Scientist: The target is an SRPBCC family protein from Sulfolobaceae, and the site spans strands, loops and a helical stretch.

The target sequence is: MIEFRVSREIKNPEAVWKVASDVVSIPKYWKGISRLDVQKVGDHYEGKVRFAFPSTSYVRIFVDDDNKIMKIEFTKGIIKGFNEVGVKESEIYSFWKVSESIILKPFEKRNFEHFKLGAEHALERIIESVNV

The starting minibinder, 75 residues long, is: QKQLTIKILKEGLVKILSGEDLTEKEVKAVKKFFKKHPNAYEEFFEEMKEIQKEIDDPNEIDPDAVLKFIKRYFQ

Co-folded model of the target and the binder:
């Protein structure tokens, strides 16, 4: 199980939320995702994500504008679980809770460090896009 | 016997890239391969990543590239 939370301080939560919650732009900020092919299905998005390492996963994406929380669920593939991206008054965070296929278990520590660094960089890119 | 092992391993590695579920036989073969060749884990994903850069459809898998990778370990 890979579980971690990263966060960065922000000054403009409304502007940051608009950038962070733009589903089409997710691969622009989350460089560990090389492609996102999703369609809106009722109140959420469904489809596929292509990880940069590479591997495909099935995904559902929920955007809660009232609470400023976007949840990216990985439902099928070698990585399963979620990345929750939330915007608070002075903070943007990314909370990951994912399990890996039994095949990847021996490499879990290495994968943990990779995911955590990728999440930190994604938050930084989101913030940088607002400040420019 | 060797050829059957390679076929099962190839199918398992292709499914890892495509996100499909592996059979029990495929899981066993892939686990054994990476245990026997620990460096192959990183080498596999790095090689597939470089090949992926040349494919227009990022969801497309090149099974021949997977097979060529495997065969380097069975020579």
């Amino acid at each position: 199980m890979i579980e971690f939370r990263v966060s960065r301080e922000i000054k403009n939560p409304e502007a940051v939320w608009k950038v962070a919650s733009d589903v089409v732009s997710i691969p622009k900020y989350w460089k560990g995702i090389s492609r996102l092919d999703v369609q809106k299905v009722g109140d959420h998005y469904e489809g596929k994500v292509r990880f940069a390492f590479p591997s495909t996963s099935y995904v559902r994406i929920f955007v809660d504008d009232d609470n400023k929380i976007m949840k990216i669920e990985f439902t099928k593939g070698i990585i399963k679980g979620f990345n929750e991206v939330g915007v608070k008054e002075s903070e943007i965070y990314s909370f990951w809770k994912v399990s890996e296929s039994i095949i990847l278990k021996p490499f879990e520590k290495r994968n943990f460090e990779h995911f955590k660094l990728g999440a930190e960089h994604a938050l930084e890119r989101i913030i940088e896009s607002v400040n420019v | 016997q060797k050829q059957l092992t390679i076929k099962i391993l190839k199918e398992g590695l292709v499914k890892i890239l495509s996100g499909e579920d592996l059979t029990e036989k495929e899981v066993k073969a892939v686990k054994k391969f990476f245990k026997k060749h620990p460096n192959a884990y990183e080498e596999f994903f790095e090689e597939m990543k470089e090949i992926q850069k040349e494919i227009d459809d990022p969801n497309e898998i090149d099974p021949d590239a997977v097979l060529k990778f495997i065969k380097r370990y069975f020579q």

How do they meet?

Colleague: Binder I16 and L17, in helix 1, lie along target P54, S55 and T56. Helix 2 covers target I103, while helix 3 reaches target R50, F53, F107 and R110. All structures and binding effects here are computed estimates that still need testing by experiment.

Scientist: Tell me what L17V+K49E does to affinity for the target.

Colleague: Lowers it, by prediction. Binder L17 rests against target P54 and hydrogen-bonds through backbone atoms with R50 and T56, while binder K49, in helix 3, only grazes the site. The candidate cannot be placed reliably, so its contacts offer no explanation. The starting design remains the current lead.

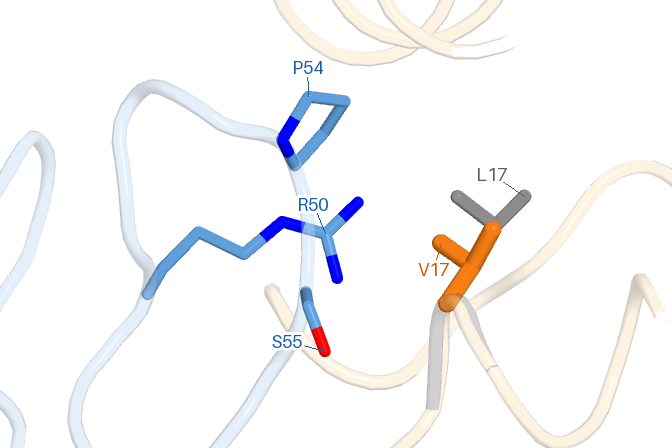
L17V is shown with the old side chain gray, the new one orange, and target R50, P54 and S55 blue. These views use one predicted model apiece and draw its polar contacts as dashes; the text counts only contacts that most of the models share.

Scientist: Does E42D+F45G gain or lose affinity compared with the current lead?

Colleague: It gains predicted affinity, and both helix 3 replacements carry forward. The shorter aspartate keeps the salt bridge to target R110, while glycine gives up the ring that lay against target F53. Removing bulk may let the binder settle differently, since the backbone bonds of helix 1 rearrange, but neither replacement can be credited alone.

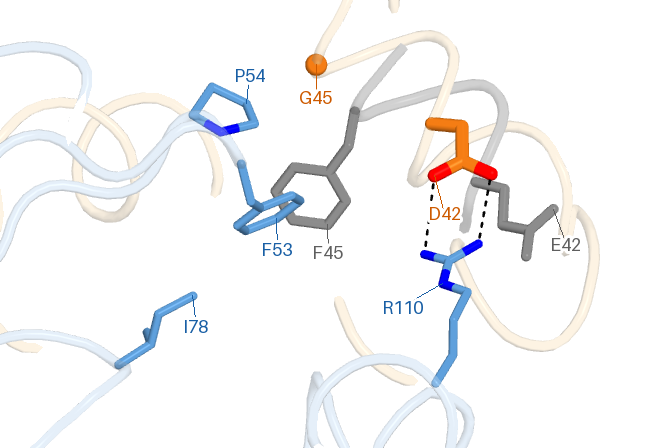
F45G and E42D are shown with target F53, P54 and R110.

Scientist: Is I16V+D42E predicted to be worse at binding than the current lead?

Colleague: Yes, it is worse in the predictions. Valine still touches target S55 and I78 but lacks isoleucine's backbone hydrogen bond with target T56, and binder F34 leaves target I103. Glutamate keeps the bridge to target R110. The lost contacts may explain the decline, though either replacement could contribute.

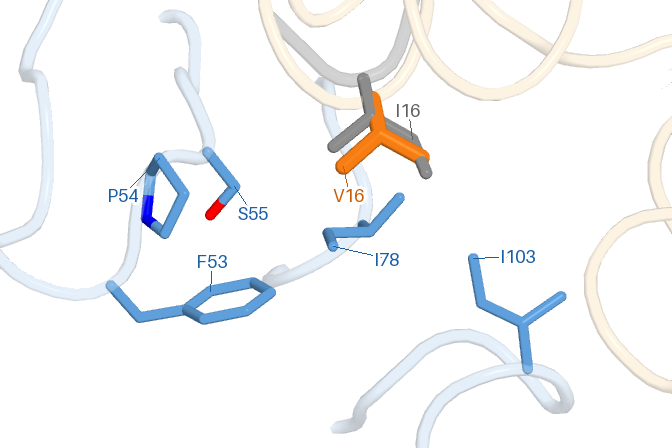
I16V is shown with target S55, I78 and I103.

Scientist: Is the S18Q candidate expected to bind less well than the current lead?

Colleague: No, comparable binding is predicted, and serine stays. This helix 1 position has a backbone hydrogen bond with target K48 either way, which may make its side chain less important. New hydrogen bonds elsewhere, to target R35 and K48, bring no evident gain.

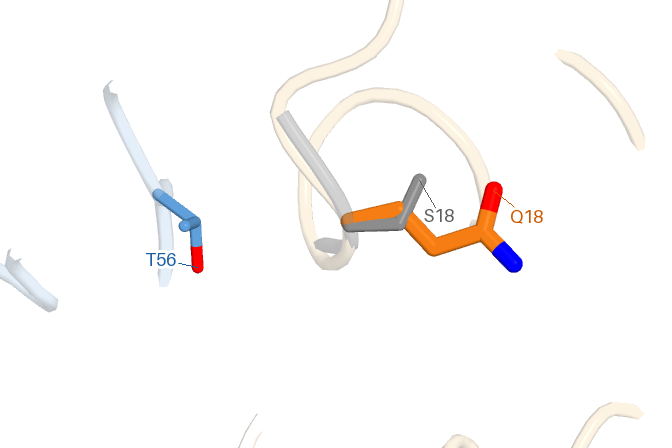
S18Q is shown with target T56.

Scientist: Any binding benefit from Q52H?

Colleague: Yes, a large predicted benefit, making this the current lead. In helix 3, glutamine simply leans on target R50. Histidine fits against target R50, P54 and S55, with a backbone hydrogen bond to R50 and a hydrogen bond to T56. Neighbouring binder K53 also engages target S34, R35 and R50. A flat, polar ring probably suits this spot because it can pack and hydrogen-bond at once.

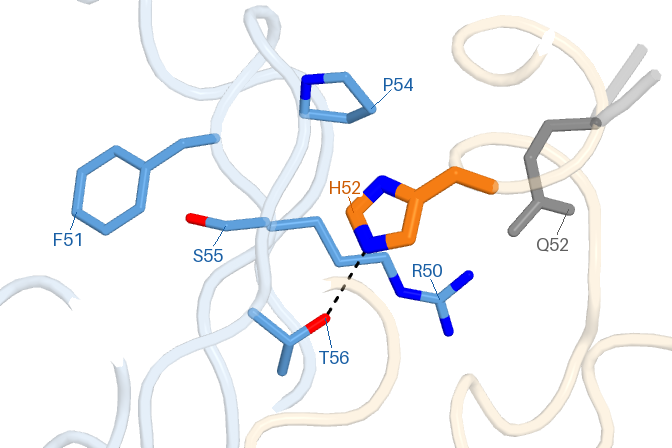
Q52H is shown with target R50, P54, S55 and T56, the old binder overlaid on the new pose.

Scientist: Give a verdict on S18T+H52L: tighter, looser, or same binding?

Colleague: Looser, as modelled. Binder position 18 stays peripheral. Leucine retains target R50 and P54, but loses S55 and has no polar group to bond with T56. Binder K53 loses its contacts too. That suggests greasy bulk is an incomplete substitute for histidine, even with new salt bridges elsewhere.

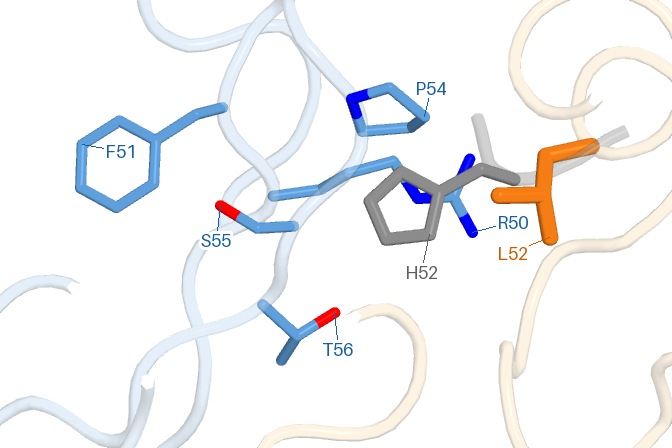
H52L is shown with target R50, P54, S55 and T56.

Scientist: What does S18K+D56F do to affinity?

Colleague: Lowers it sharply, by prediction. Lysine hardly reaches the target. In the loop after helix 3, phenylalanine trades aspartate's backbone hydrogen bond with target R50 for contact with target R35 and D37, charged neighbours that may suit it poorly. Binder I16 also comes away from target I78.

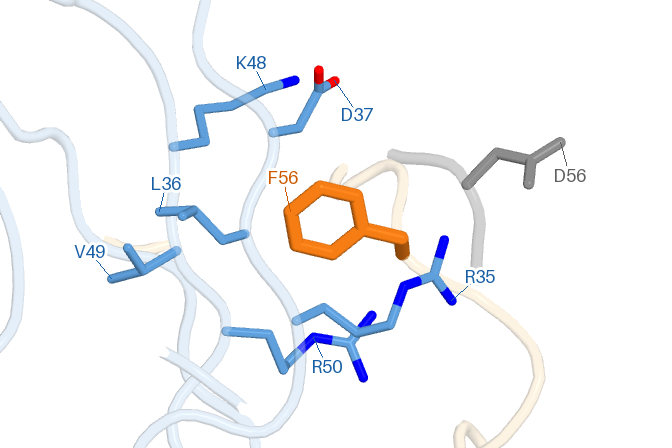
D56F is shown with target R35, D37 and R50, the old binder overlaid on the new pose.

Scientist: Explain whether E54K+N59Q gains or loses affinity.

Colleague: Neither; predicted affinity is conserved, and the current lead stands. At the end of helix 3, lysine loses glutamate's backbone hydrogen bond with target R35. In the following loop, position 59 switches its hydrogen bond from target K48 to Y58. These polar contacts seem to allow some rearrangement.

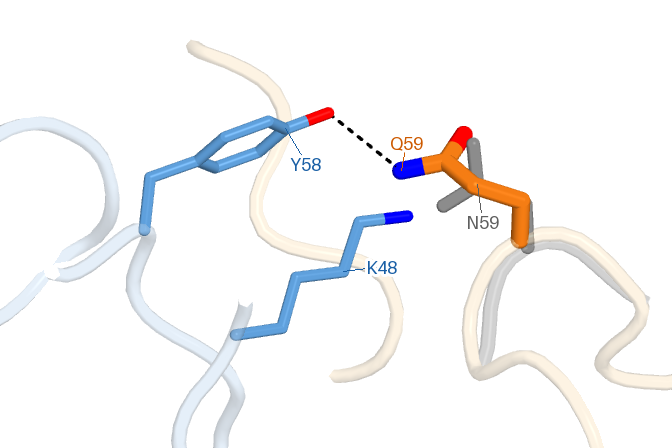
N59Q is shown with target K48 and Y58.

Scientist: Is the F34H candidate expected to be worse at binding than the current lead?

Colleague: Yes, far worse in the predictions. Binder F34, in helix 2, nestles against target I103 and F107, whereas histidine only brushes I103. Binder I16 loses packing as well. The likely reason is that a smaller, polar ring covers this hydrophobic patch poorly.

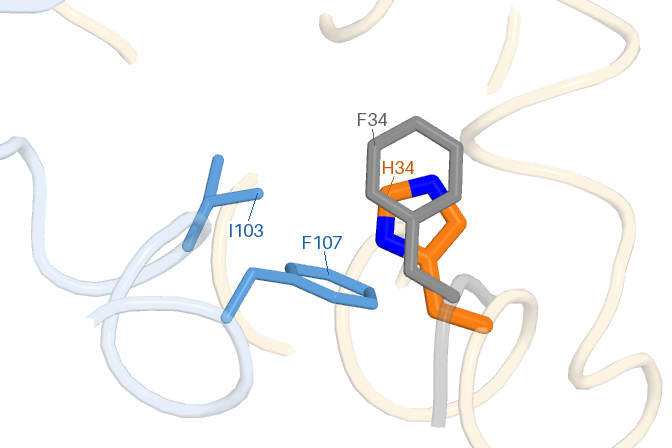
F34H is shown with target I103 and F107.

Scientist: Is V30L+N59L predicted to bind less well?

Colleague: Yes, much weaker binding is expected. Position 30, in helix 2, touches target I103 either way. Leucine at 59 exchanges a hydrogen bond to target K48 for nonpolar contact with charged target D37, K48 and R50. Binder H52 also loses its hold on target R50 and P54, plausibly a major cost, though the replacements' effects cannot be separated.

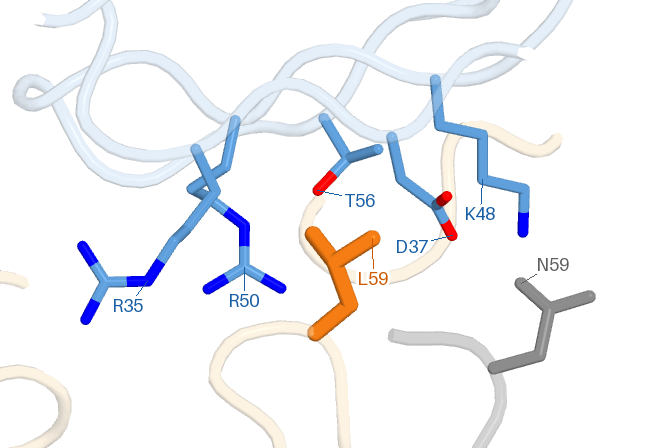
N59L is shown with target D37, K48 and R50, the old binder overlaid on the new pose.

Scientist: Any binding benefit from L17R+Y41L?

Colleague: None. It's a large predicted liability. Arginine gives up leucine's contact with target P54 and puts positive charge beside target R50, where repulsion is likely. In helix 3, leucine at 41 keeps target L104 and F107 but exchanges R110 for P54. Binder H52 loses contacts too, so several causes are possible.

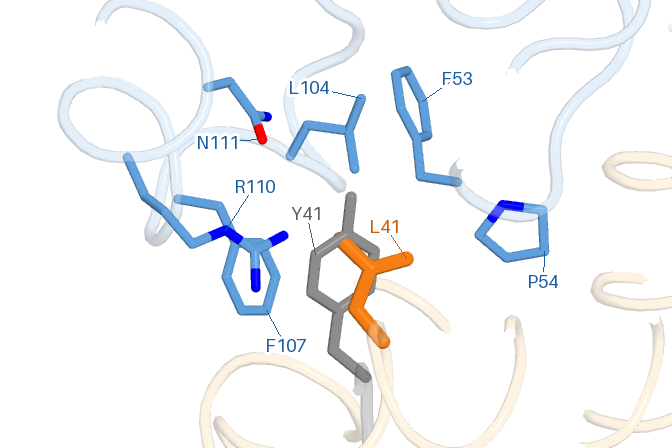
Y41L is shown with target P54, L104, F107 and R110.

Scientist: Your verdict on L17Y: tighter, looser, or the same?

Colleague: Much looser, as computed. Tyrosine keeps target P54 and the backbone bond to T56, and adds contact with R50. Meanwhile, binder H52 loses its grip on target R50 and P54. I infer that the larger ring competes for the surface histidine uses, so a local gain disrupts a more valuable arrangement.

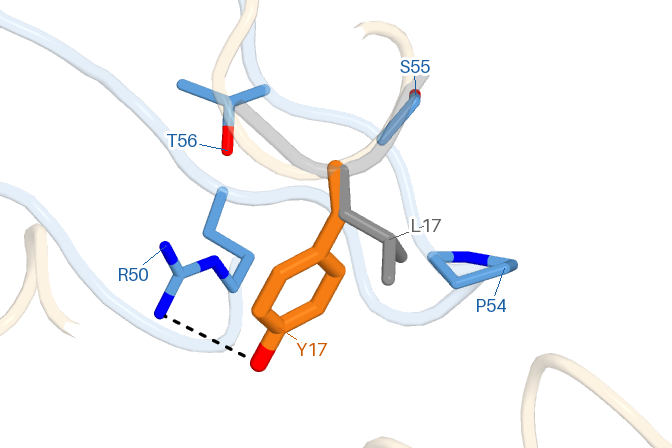
L17Y is shown with target R50, P54 and T56.

Scientist: Tell me what L17W+E54K does to affinity.

Colleague: Lowers it greatly, by prediction. Like tyrosine, tryptophan reaches target R50 while binder H52 withdraws from it. Lysine at 54 makes no lasting target contact. Since E54K is tolerated alongside N59Q, the bulky tryptophan is the likelier cause.

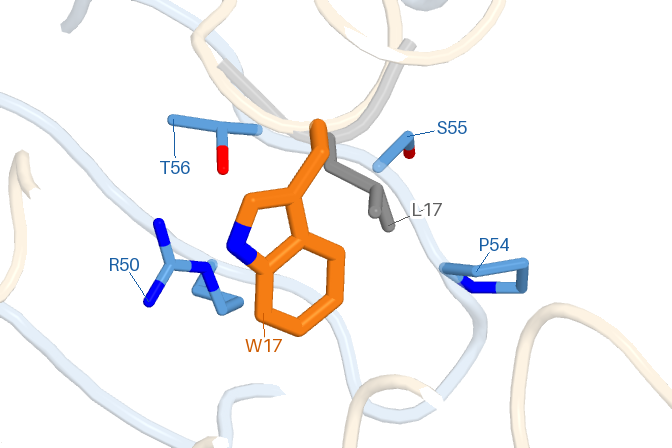
L17W is shown with target R50, P54 and T56.

Scientist: Does L17V+L22F gain or lose affinity against the current lead?

Colleague: It loses a great deal of predicted affinity. Valine maintains backbone bonding with target T56 but no longer rests against P54. Phenylalanine, in the loop after helix 1, lies against target I78 and I103, where leucine only skimmed I103. Valine may be too short, although this pair doesn't isolate it.

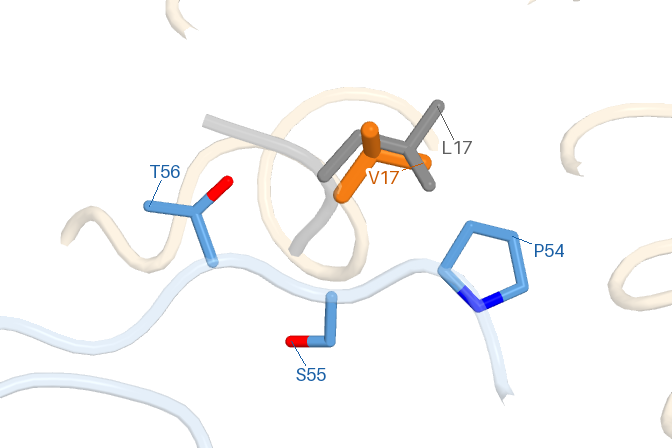
L17V is shown with target P54, S55 and T56.

Scientist: Is I16T+E54W expected to be worse at binding than the current lead?

Colleague: Yes, it is predicted to be far worse, with no dependable bound arrangement to inspect. Threonine puts a hydroxyl where isoleucine meets hydrophobic target I78, and tryptophan adds bulk where glutamate has a backbone bond with target R35. Either might interfere.

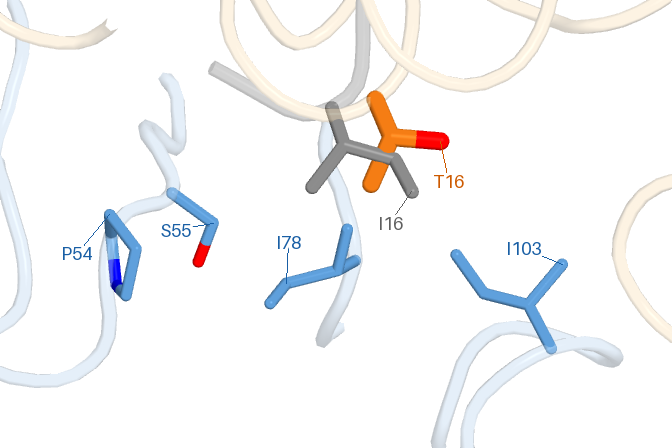
I16T is shown with target S55, I78 and I103.

Scientist: Would G19L+E54P be expected to bind less well?

Colleague: Yes, much weaker binding is predicted. Binder G19 sits in a loop skimming target T56, Y58, K76 and G77, where leucine may not fit. Proline, lacking a backbone amide hydrogen, could distort the end of helix 3. Both ideas are conjecture, because the candidate's placement is uncertain.

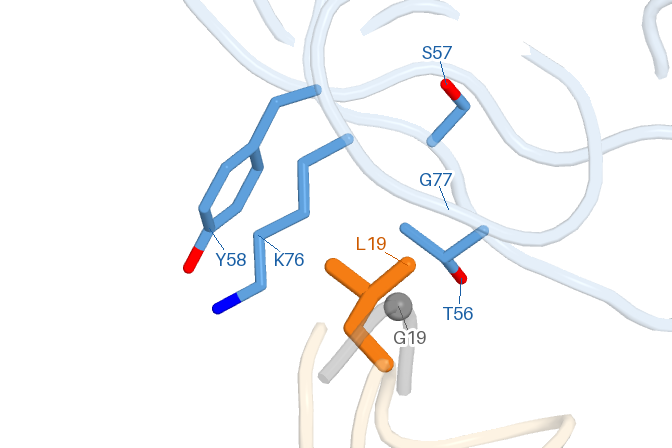
G19L is shown with target T56, Y58, K76 and G77.

Scientist: Any binding benefit from F44Y+M48F?

Colleague: Yes, a predicted benefit, and both helix 3 replacements join the current lead. Binder F44 has no persistent target contact, but tyrosine lies against target P54 and hydrogen-bonds to its backbone. Position 48 only grazes that proline before and after. The added hydroxyl is a plausible explanation, though a contribution from M48F cannot be excluded.

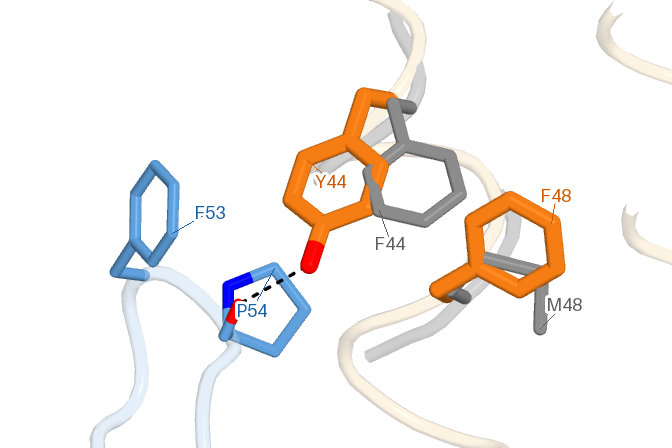
F44Y and M48F are shown with target F53 and P54.

Scientist: Give a verdict on E54R: tighter, looser, or same binding?

Colleague: Far looser, as modelled, so glutamate stays. It makes only glancing contact with target R35, and the arginine candidate has no trustworthy placement, so contacts don't explain this. Charge reversal alone seems insufficient, given that E54K+N59Q is tolerated in an earlier lead.

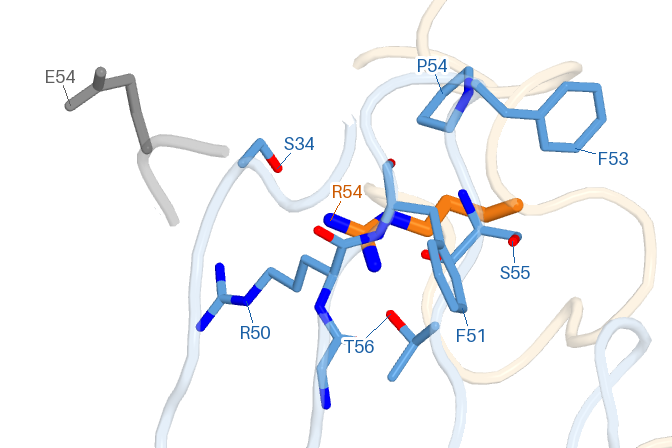
E54R is shown with target S34, R50 and P54, the candidate overlaid on the earlier design's pose.

Scientist: Which design is best overall?

Colleague: The one carrying E42D+F44Y+F45G+M48F+Q52H. It is predicted to bind far better than the start, with a confidently modelled interface.

Its sequence is: QKQLTIKILKEGLVKILSGEDLTEKEVKAVKKFFKKHPNAYDEYGEEFKEIHKEIDDPNEIDPDAVLKFIKRYFQ

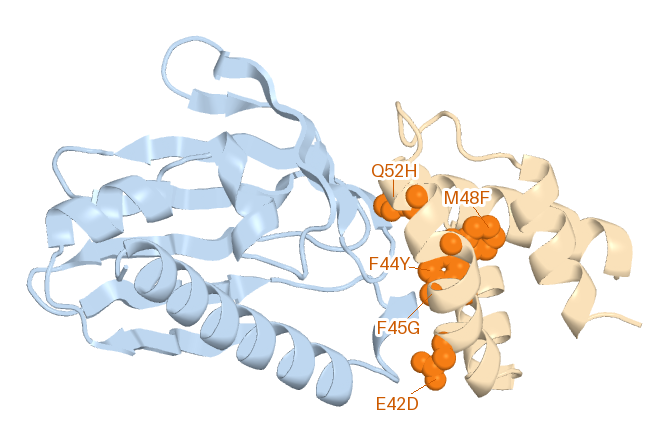
The whole final complex shows the target in pale blue and the binder in pale orange, with side chains that differ from the start as orange spheres.

Scientist: What does this target want from a binder?

Colleague: The predictions favor packing combined with hydrogen bonding around target R50, P54, S55 and T56. Histidine at binder position 52 has the clearest support. Alongside it, they favor isoleucine at 16 and leucine at 17, medium-sized hydrophobic residues that pack while bonding with target T56 through the backbone. Binder Y44 adds a bond to target P54, though it is supported only together with F48, as G45 is only together with D42.

At target I103, L104 and F107, they favor hydrophobic cover, notably binder F34, with V30 and Y41 nearby. Acidic binder E20 and D42 pair with target K76 and R110, respectively.

On the binder, they argue against histidine at 34, large aromatics at 17 and, for unclear reasons, arginine at 54. Paired replacements also cast doubt on smaller residues at 16, valine or arginine at 17, and hydrophobic residues at loop positions 19, 56 and 59. Above all, they favor keeping binder H52 seated: candidates that loosen its hold fare worse even when they gain contacts elsewhere.